Nanobody mutants against a TfoX N-terminal domain-containing protein

The target was a TfoX N-terminal domain-containing protein from the Terrabacteria group.

Target sequence: MNGDGSALADRVRALLTAHSTREVPMFGGLSFMVDEKMVVSVRPGAELLAHVDPERSPHLVTLPGARPAEMGAGRAMGPGWISVSADVIEDDERLAFWVGEAVEYVGNR

Starting nanobody, numbered sequentially along its chain: AVQLQASGGGFVQPGGSLRLSCAASGFKLRLISVGWFRQAPGKEREFVSYIYFFDSSPYYEDSVKGRFTISRDNSKNTVYLQMNSLRAEDTATYYCAANLYRSGYDNPERYIYWGQGTQVTVSS

Backbone model:
């Protein structure tokens, strides 16, 4: 985890202080687990991977810096897996938005 | 630790006004959404109003629409509930609570942080 990813992980951790979380190397980065379900992962280059409600994906992928998430050799991860660019989530409110979408989805599963 | 403090309650005549404040410490309110709930003796806690942090969209329970206005001032880390045209039925302890969620805002079980209540009494 480079310095940018470590700083992002600190910011995610701060947003999740009221939740029981576990941090696990996963998806090429550091994944945050809530109730043993992955909510977000901090990837190299301070990119955020978010696991959100698949039914909201058509709307969410249109937001600034958002795109369908991929693994490894460009393998699509499917509906509800969204990558968010580092420059967008430098804004604390946008980071809180994406973390909130993911945490909300965990609460509905 | 995140702490929420509701204040501004009191005694007021029917038709009067009060402004409640929900002040946060240990966290920036610009990053979390706030809901107001109220509970009268012998009743369940009921939803009053909600403001979504990301775009400041307000939401209201039907019986308070047009009378109550929710707003926030991020510079003061405070959410306000302006209560006008108060009625006896508005008498309750009012609580502010916070979450990160966009939906389910009228369900108290979806809220992570809760403040202590402030009493509002509307009586002649």
């Amino acid at each position: 985890m480079n310095g940018d990813g470590s700083a992002l992980a600190d910011r995610v951790r701060a947003l999740l202080t009221a939740h029981s979380t576990r941090e696990v190397p996963m998806f090429g980065g550091l994944s945050f687990m809530v109730d043993e379900k992955m909510v977000v992962s901090v990837r190299p280059g301070a990119e955020l991977l978010a696991h959100v409600d698949p039914e909201r994906s058509p709307h969410l992928v249109t937001l600034p810096g958002a795109r369908p998430a991929e693994m490894g050799a460009g393998r699509a991860m499917g509906p509800g897996w969204i990558s968010v660019s580092a420059d967008v989530i430098e804004d604390d409110e946008r980071l809180a938005f994406w973390v909130g979408e993911a945490v909300e989805y965990v609460g509905n599963r | 630790a995140v702490q929420l403090q509701a204040s501004g309650g009191g005694f007021v005549q029917p038709g009067g006004s009060l402004r409640l404040s929900c002040a946060a410490s240990g966290f920036k309110l610009r990053l979390i959404s706030v809901g107001w709930f109220r509970q009268a003796p012998g009743k369940e806690r009921e939803f009053v109003s909600y403001i979504y942090f990301f775009d400041s969209s307000p939401y209201y329970e039907d019986s308070v629409k047009g009378r109550f206005t929710i707003s926030r001032d991020n510079s003061k880390n405070t959410v306000y509930l302006q209560m006008n045209s108060l009625r006896a039925e508005d008498t309750a302890t009012y609580y502010c609570a916070a979450n990160l969620y966009r939906s389910g805002y009228d369900n108290p079980e979806r809220y992570i942080y809760w403040g202590q209540g402030t009493q509002v009494t509307v009586s002649s």

Every structure and effect described here came from computational prediction, not from measurement.

1. The first mutant carried L100I and R102I, both in CDR3. The nanobody's L100 had only grazed the target's L15 and G100, while R102 had rested against target R56, formed salt bridges with E101 and E104, and made a backbone hydrogen bond to E104. The mutant was predicted to bind far worse than the start, which remained the working design. No reliable pose emerged. Removing a positive charge beside the target's glutamates was a plausible cause, although the two mutations were not separated.

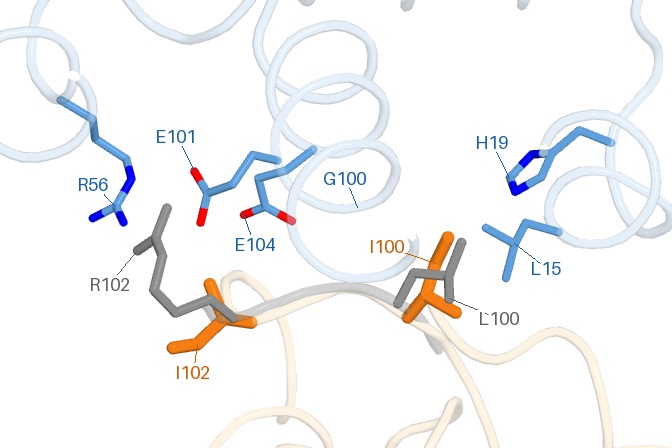
R102I and L100I are shown near target L15, R56, E101 and E104, with old side chains in gray, new ones in orange and target residues in blue. Here and below, any dashes link polar atoms that lie close in one sampled model; the text follows the consensus of the predictions, so the two can differ.

2. Next came Y52N alone, in CDR2, where the tyrosine had lightly brushed target F97 and E101. It came out far behind in the prediction and was dropped. The nanobody could not be placed with confidence. Such faint contacts did not explain so large a loss, but the ring may have supported the neighboring binding residues in a way that a small amide could not.

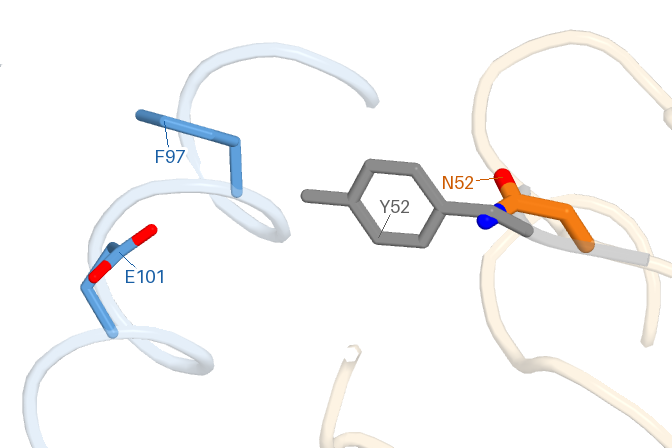
Y52N is shown beside target F97 and E101.

3. This mutant paired S56N in CDR2 with Y113G in CDR3. S56 had made no lasting contact, and Y113 had leaned on A18 in a target loop. The pair was a better predicted binder and became the working design. Neither new residue held a contact. Elsewhere, binder Y101 reached target G107, while binder R102 lost its packing against target R56 and its salt bridge with E104. These shifts suggested some resettling of CDR3 but did not clearly explain the gain.

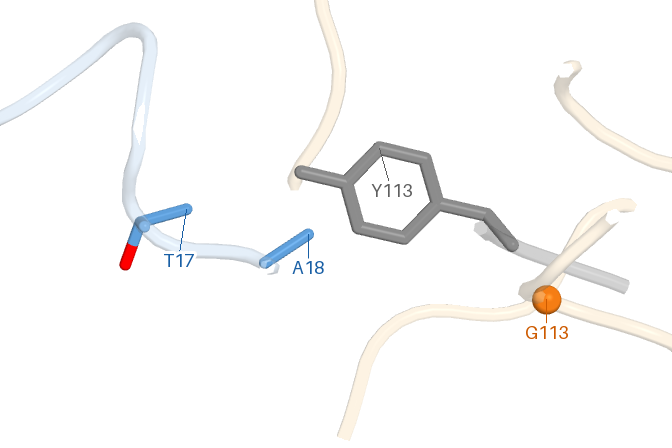
Y113G is shown next to target T17 and A18.

4. P58T in CDR2 was then combined with Y101R in CDR3. The proline had no regular partner, whereas the tyrosine had lain along V103, E104 and G107 on a target helix. Predicted binding was worse, and the working design stood. R101 packed against target E104 alone. Binder F53 lost target F97, although binder R102 regained R56 and its salt bridge with E104. Thinner packing along the helix may have been the cost, or losing the proline may have altered CDR2.

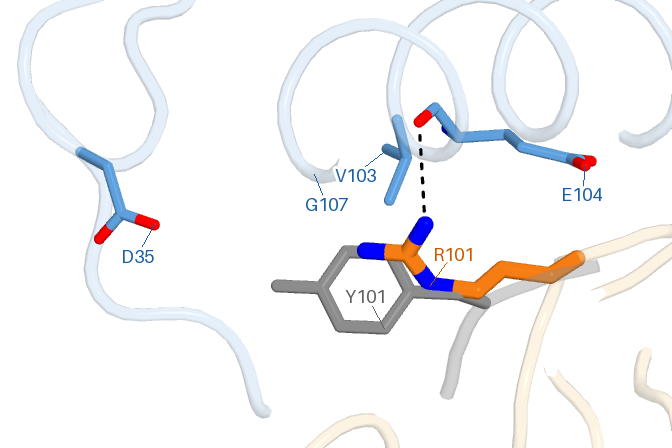
Y101R is shown with target D35, V103, E104 and G107.

5. Y101R appeared again, now with F53V in CDR2. F53 had covered target A96 and F97, and Y101 had covered V103, E104 and G107. This was a much poorer predicted binder, and neither mutation was kept. It gave no dependable pose. Valine was probably too short to fill the phenylalanine's place on that hydrophobic patch, though the arginine may have shared the blame.

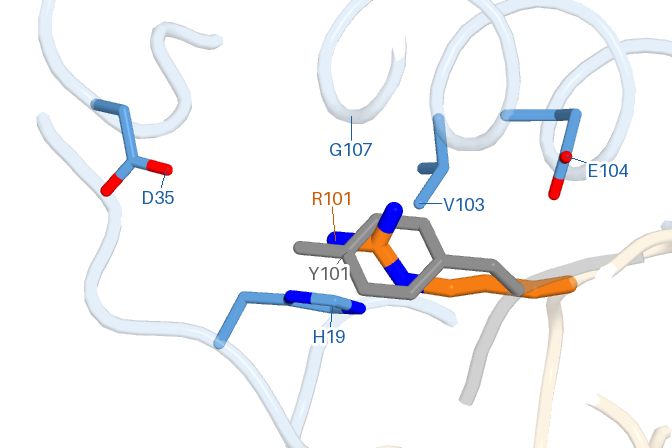
Y101R is shown among target H19, V103, E104 and G107.

6. The single mutation N99T changed a CDR3 residue that had no persistent contact with the target. It came out ahead in the prediction and joined S56N and Y113G in the working design. T99 made no persistent contact either, and the only addition was binder R102 settling against target R56. The benefit belonged to this mutation, but the contacts left it unexplained. One possibility was that the branched threonine helped set the shape of CDR3 from its base.

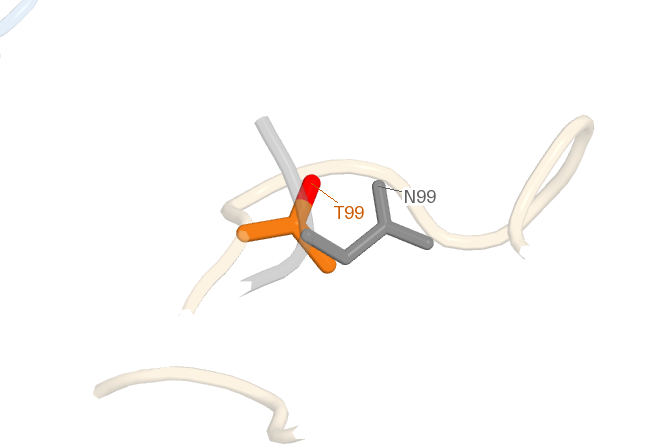
N99T is shown with no target residue near enough to be drawn.

7. F54L in CDR2 came with R110H in CDR3. F54 had nestled against target E93, R94 and F97, and R110 had hydrogen bonded to target N108 and the backbone of G107. The mutant was predicted to bind about as well as the working design, which was retained. L54 touched only E93, and H110 had no steady partner. Binder Y101 lost target V103 and G107, while binder R102 traded packing on E104 for a salt bridge. Apparently neither the ring at 54 nor the hydrogen bonds from 110 were essential here, perhaps because that bridge compensated.

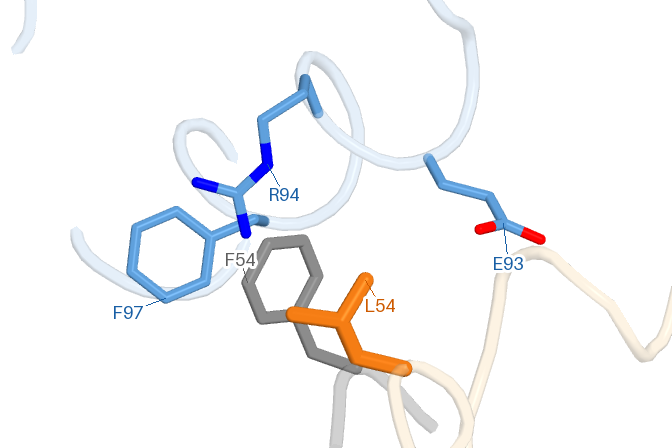
F54L is shown against target E93, R94 and F97.

8. The same positions then received F54G and R110K, again replacing the ring on target E93, R94 and F97 and the arginine bonded to G107 and N108. The prediction put this mutant far behind, and it was set aside. No trustworthy pose was found. Since leucine and histidine had been tolerated together, and lysine preserved the charge at 110, glycine was the likelier culprit. It removed the hydrophobic side chain altogether and could have loosened CDR2.

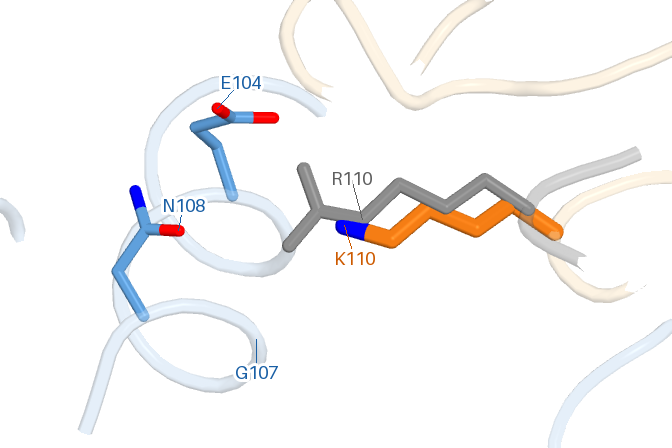
R110K is shown near target E104, G107 and N108.

9. In CDR1, F27R was tried with R30E. F27 had skimmed target A14 and L15, while R30 had packed against E93 and formed salt bridges with D92 and E93. The result was predicted to bind far worse and was not carried forward. Without a credible pose, the reason could only be inferred. Glutamate would have faced like charges on the target, and the new arginine would have brought a charge next to nonpolar residues.

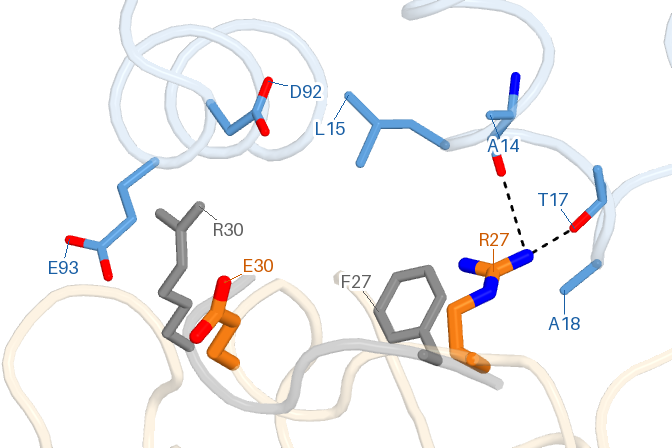
F27R and R30E are shown with target A14, L15, D92 and E93.

10. L31K in CDR1 was paired with F54H in CDR2. L31 had sat against target D92, E93 and A96, and F54 against E93, R94 and F97. This mutant fell far behind the working design in the prediction and was discarded. K31 touched target L15 and D92 and formed a salt bridge with D92, while H54 hydrogen bonded to R94 and stayed on F97. Both had let go of E93, and position 31 also lost A96. The new polar bonds seemed a poor exchange for close nonpolar packing.

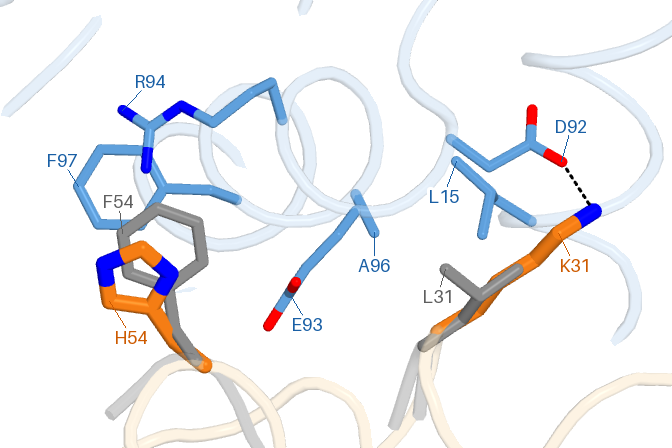
L31K and F54H are shown beside target L15, D92, E93, R94, A96 and F97.

11. L31D and R102E placed acids in CDR1 and CDR3. The leucine had contacted target D92, E93 and A96. The arginine had lain against target R56 and E104, with a salt bridge to E101 and a backbone hydrogen bond to E104. Predicted binding was far worse, so the working design was unchanged. The complex had no convincing arrangement. Each acid would have approached an already acidic stretch of the target, making repulsion a reasonable explanation at either site.

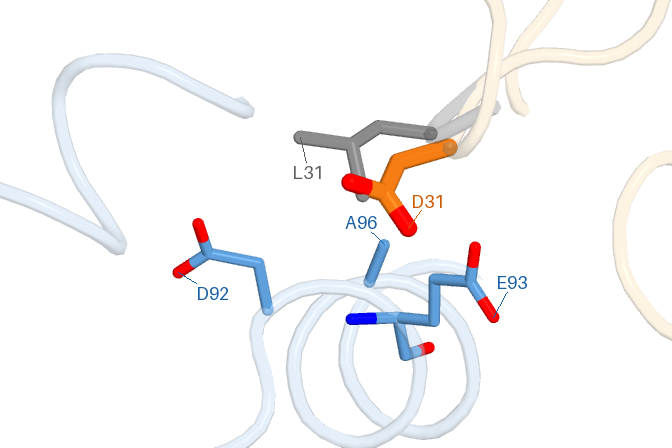
L31D, laid onto the earlier design's pose, is shown by target D92, E93 and A96.

12. Another mutant combined F53L with R102N. F53 had rested on target A96 and F97, and R102 had engaged target R56, E101 and E104. It was a far poorer predicted binder and was left behind. Its placement on the target was uncertain. Asparagine lacked arginine's reach and charge, and leucine lacked the flat ring. Every mutant at either position had fared badly, but always with a second mutation, so the individual costs stayed unknown.

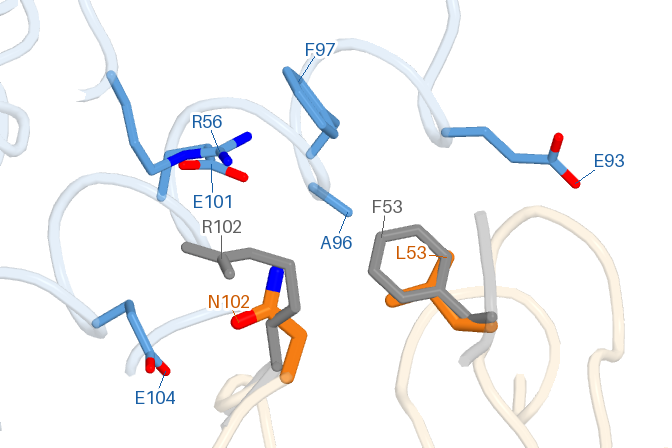
R102N and F53L are shown with target R56, A96, F97, E101 and E104.

13. R30H in CDR1 was tried alongside L100I in CDR3. R30 had bridged to target D92 and E93, and L100 had made glancing contact with L15, L16, H19, G100 and V103. The pair came out behind in the prediction and was not adopted. H30 offered only a hydrogen bond to E93. I100 packed against target H19 and V103, while binder Y101 lost G107. Histidine, mostly uncharged at neutral pH, probably could not replace the salt bridges, though a cost from isoleucine was not excluded.

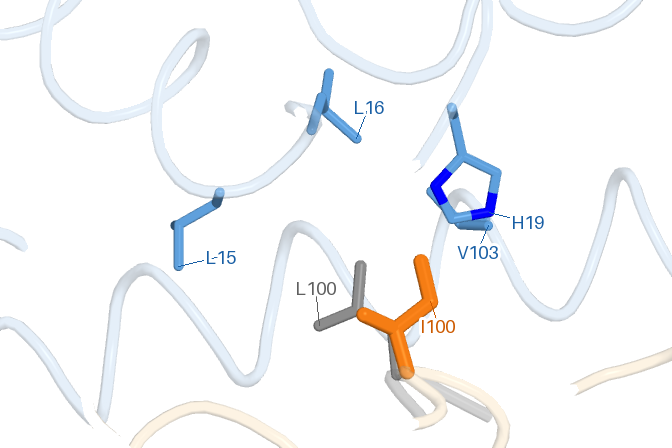
L100I is shown among target L15, L16, H19 and V103.

14. L31Y and Y101F followed. L31 had fitted against target D92, E93 and A96, and Y101 against V103, E104 and G107. The mutant was predicted to bind much worse, leaving the working design in place. F101 kept the tyrosine's partners and added target H19. Y31, however, lost A96, and the adjacent binder R30 lost its salt bridge with D92. That pattern pointed toward a poor fit for the bulky ring at 31, without ruling out a role for the missing hydroxyl at 101.

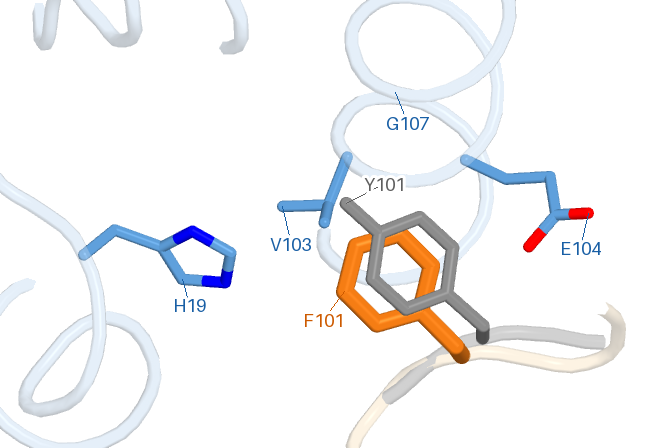
Y101F is shown beside target H19, V103, E104 and G107.

15. L31K was next combined with S103Y in CDR3. L31 had packed against target D92, E93 and A96, while S103 had held target E104 through backbone and side-chain hydrogen bonds. This too was a far poorer predicted binder, and it was rejected. No pose could be trusted. Tyrosine may have been too large for the serine's site. Lysine, aspartate and tyrosine at 31 had now all accompanied large losses, consistent with a preference for a medium-sized nonpolar residue, although none was tested alone.

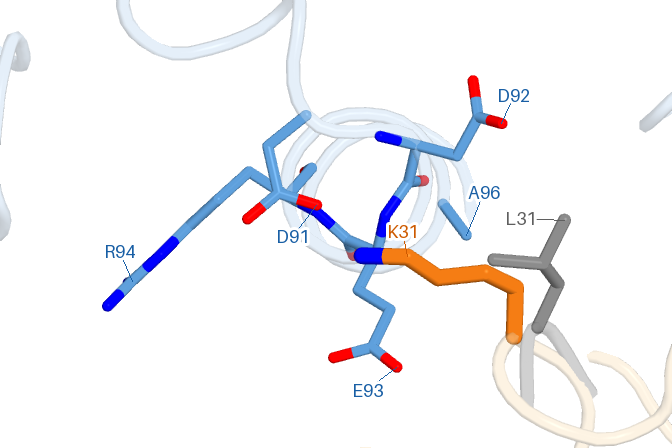
L31K, laid onto the earlier design's pose, is shown near target D92, E93 and A96.

16. I32F in CDR1 came with G113Y, which restored the starting residue in CDR3. Neither I32 nor G113 had maintained contact with the target. The mutant was predicted to bind better, and both mutations entered the working design. F32 reached target L15, and Y113 lay on A18 again. Binder K28 and R110 gained salt bridges with target D92 and E104, respectively, and binder I112 met H19. Broader coverage from L15 to H19 probably helped. Since an earlier gain had included removing Y113, the tyrosine's own worth remained unclear.

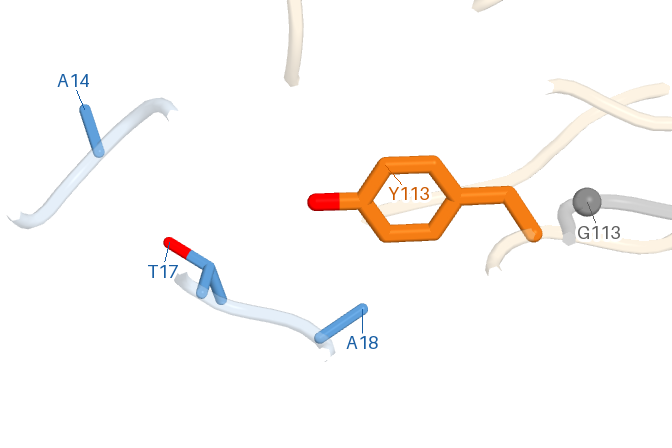
G113Y is shown next to target A14, T17 and A18.

17. Y101R was paired with S103T, both in CDR3. Y101 had stretched across target V103, E104 and G107, and S103 had hydrogen bonded to E104. The pair came out ahead in the prediction and was kept. R101 preserved that packing and added a salt bridge with E104 and a hydrogen bond to N108, which binder R110 released. T103 retained the serine's hydrogen bonds and also packed against E104. Arginine at 101 had featured in poorer mutants before, so its fit probably depended on context, whether the threonine, the intervening mutations or the absence of P58T and F53V.

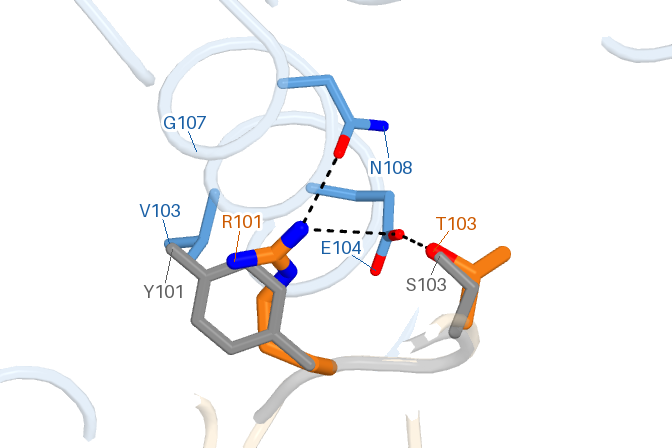
Y101R and S103T are shown with target V103, E104, G107 and N108.

That mutant was the best of the series. It differed from the start by I32F, S56N, N99T, Y101R and S103T, and it was predicted to bind far better, with a confidently modelled interface.

Final sequence: AVQLQASGGGFVQPGGSLRLSCAASGFKLRLFSVGWFRQAPGKEREFVSYIYFFDNSPYYEDSVKGRFTISRDNSKNTVYLQMNSLRAEDTATYYCAATLRRTGYDNPERYIYWGQGTQVTVSS

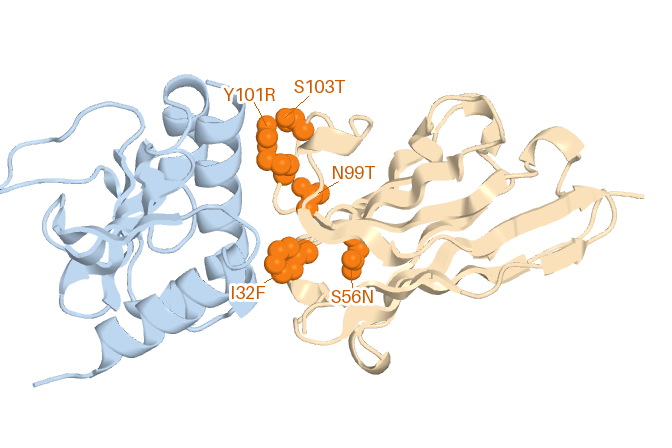
The whole final complex is shown with the target in pale blue, the binder in pale orange and the side chains that differ from the start as orange spheres.

Overall, the predictions favored a hydrophobic center flanked by positive charges. At the center, binder L31, F53 and F54 covered the target's helical surface from D92 to F97. Leucine was preferred at 31 and phenylalanine at 53, while 54 appeared to need a sizeable nonpolar side chain. Nearby, binder F32, L100, I112 and Y113 extended the packing over target L15, A18 and H19.

On one flank, basic residues at binder positions 28 and 30 matched target D92 and E93. On the other, binder R102 paired with target E101, while a small hydroxyl residue at binder 103 and, in the final context, arginine at binder 101 held target E104. The predictions also favored binder Y52 and T99 despite little or no direct contact, and only these positions were tested singly. Paired mutations argued against acids facing the target's acidic patches, charged or bulky residues at 31, smaller residues at 53, glycine at 54, loss of the arginine at 102 and a large ring at 103.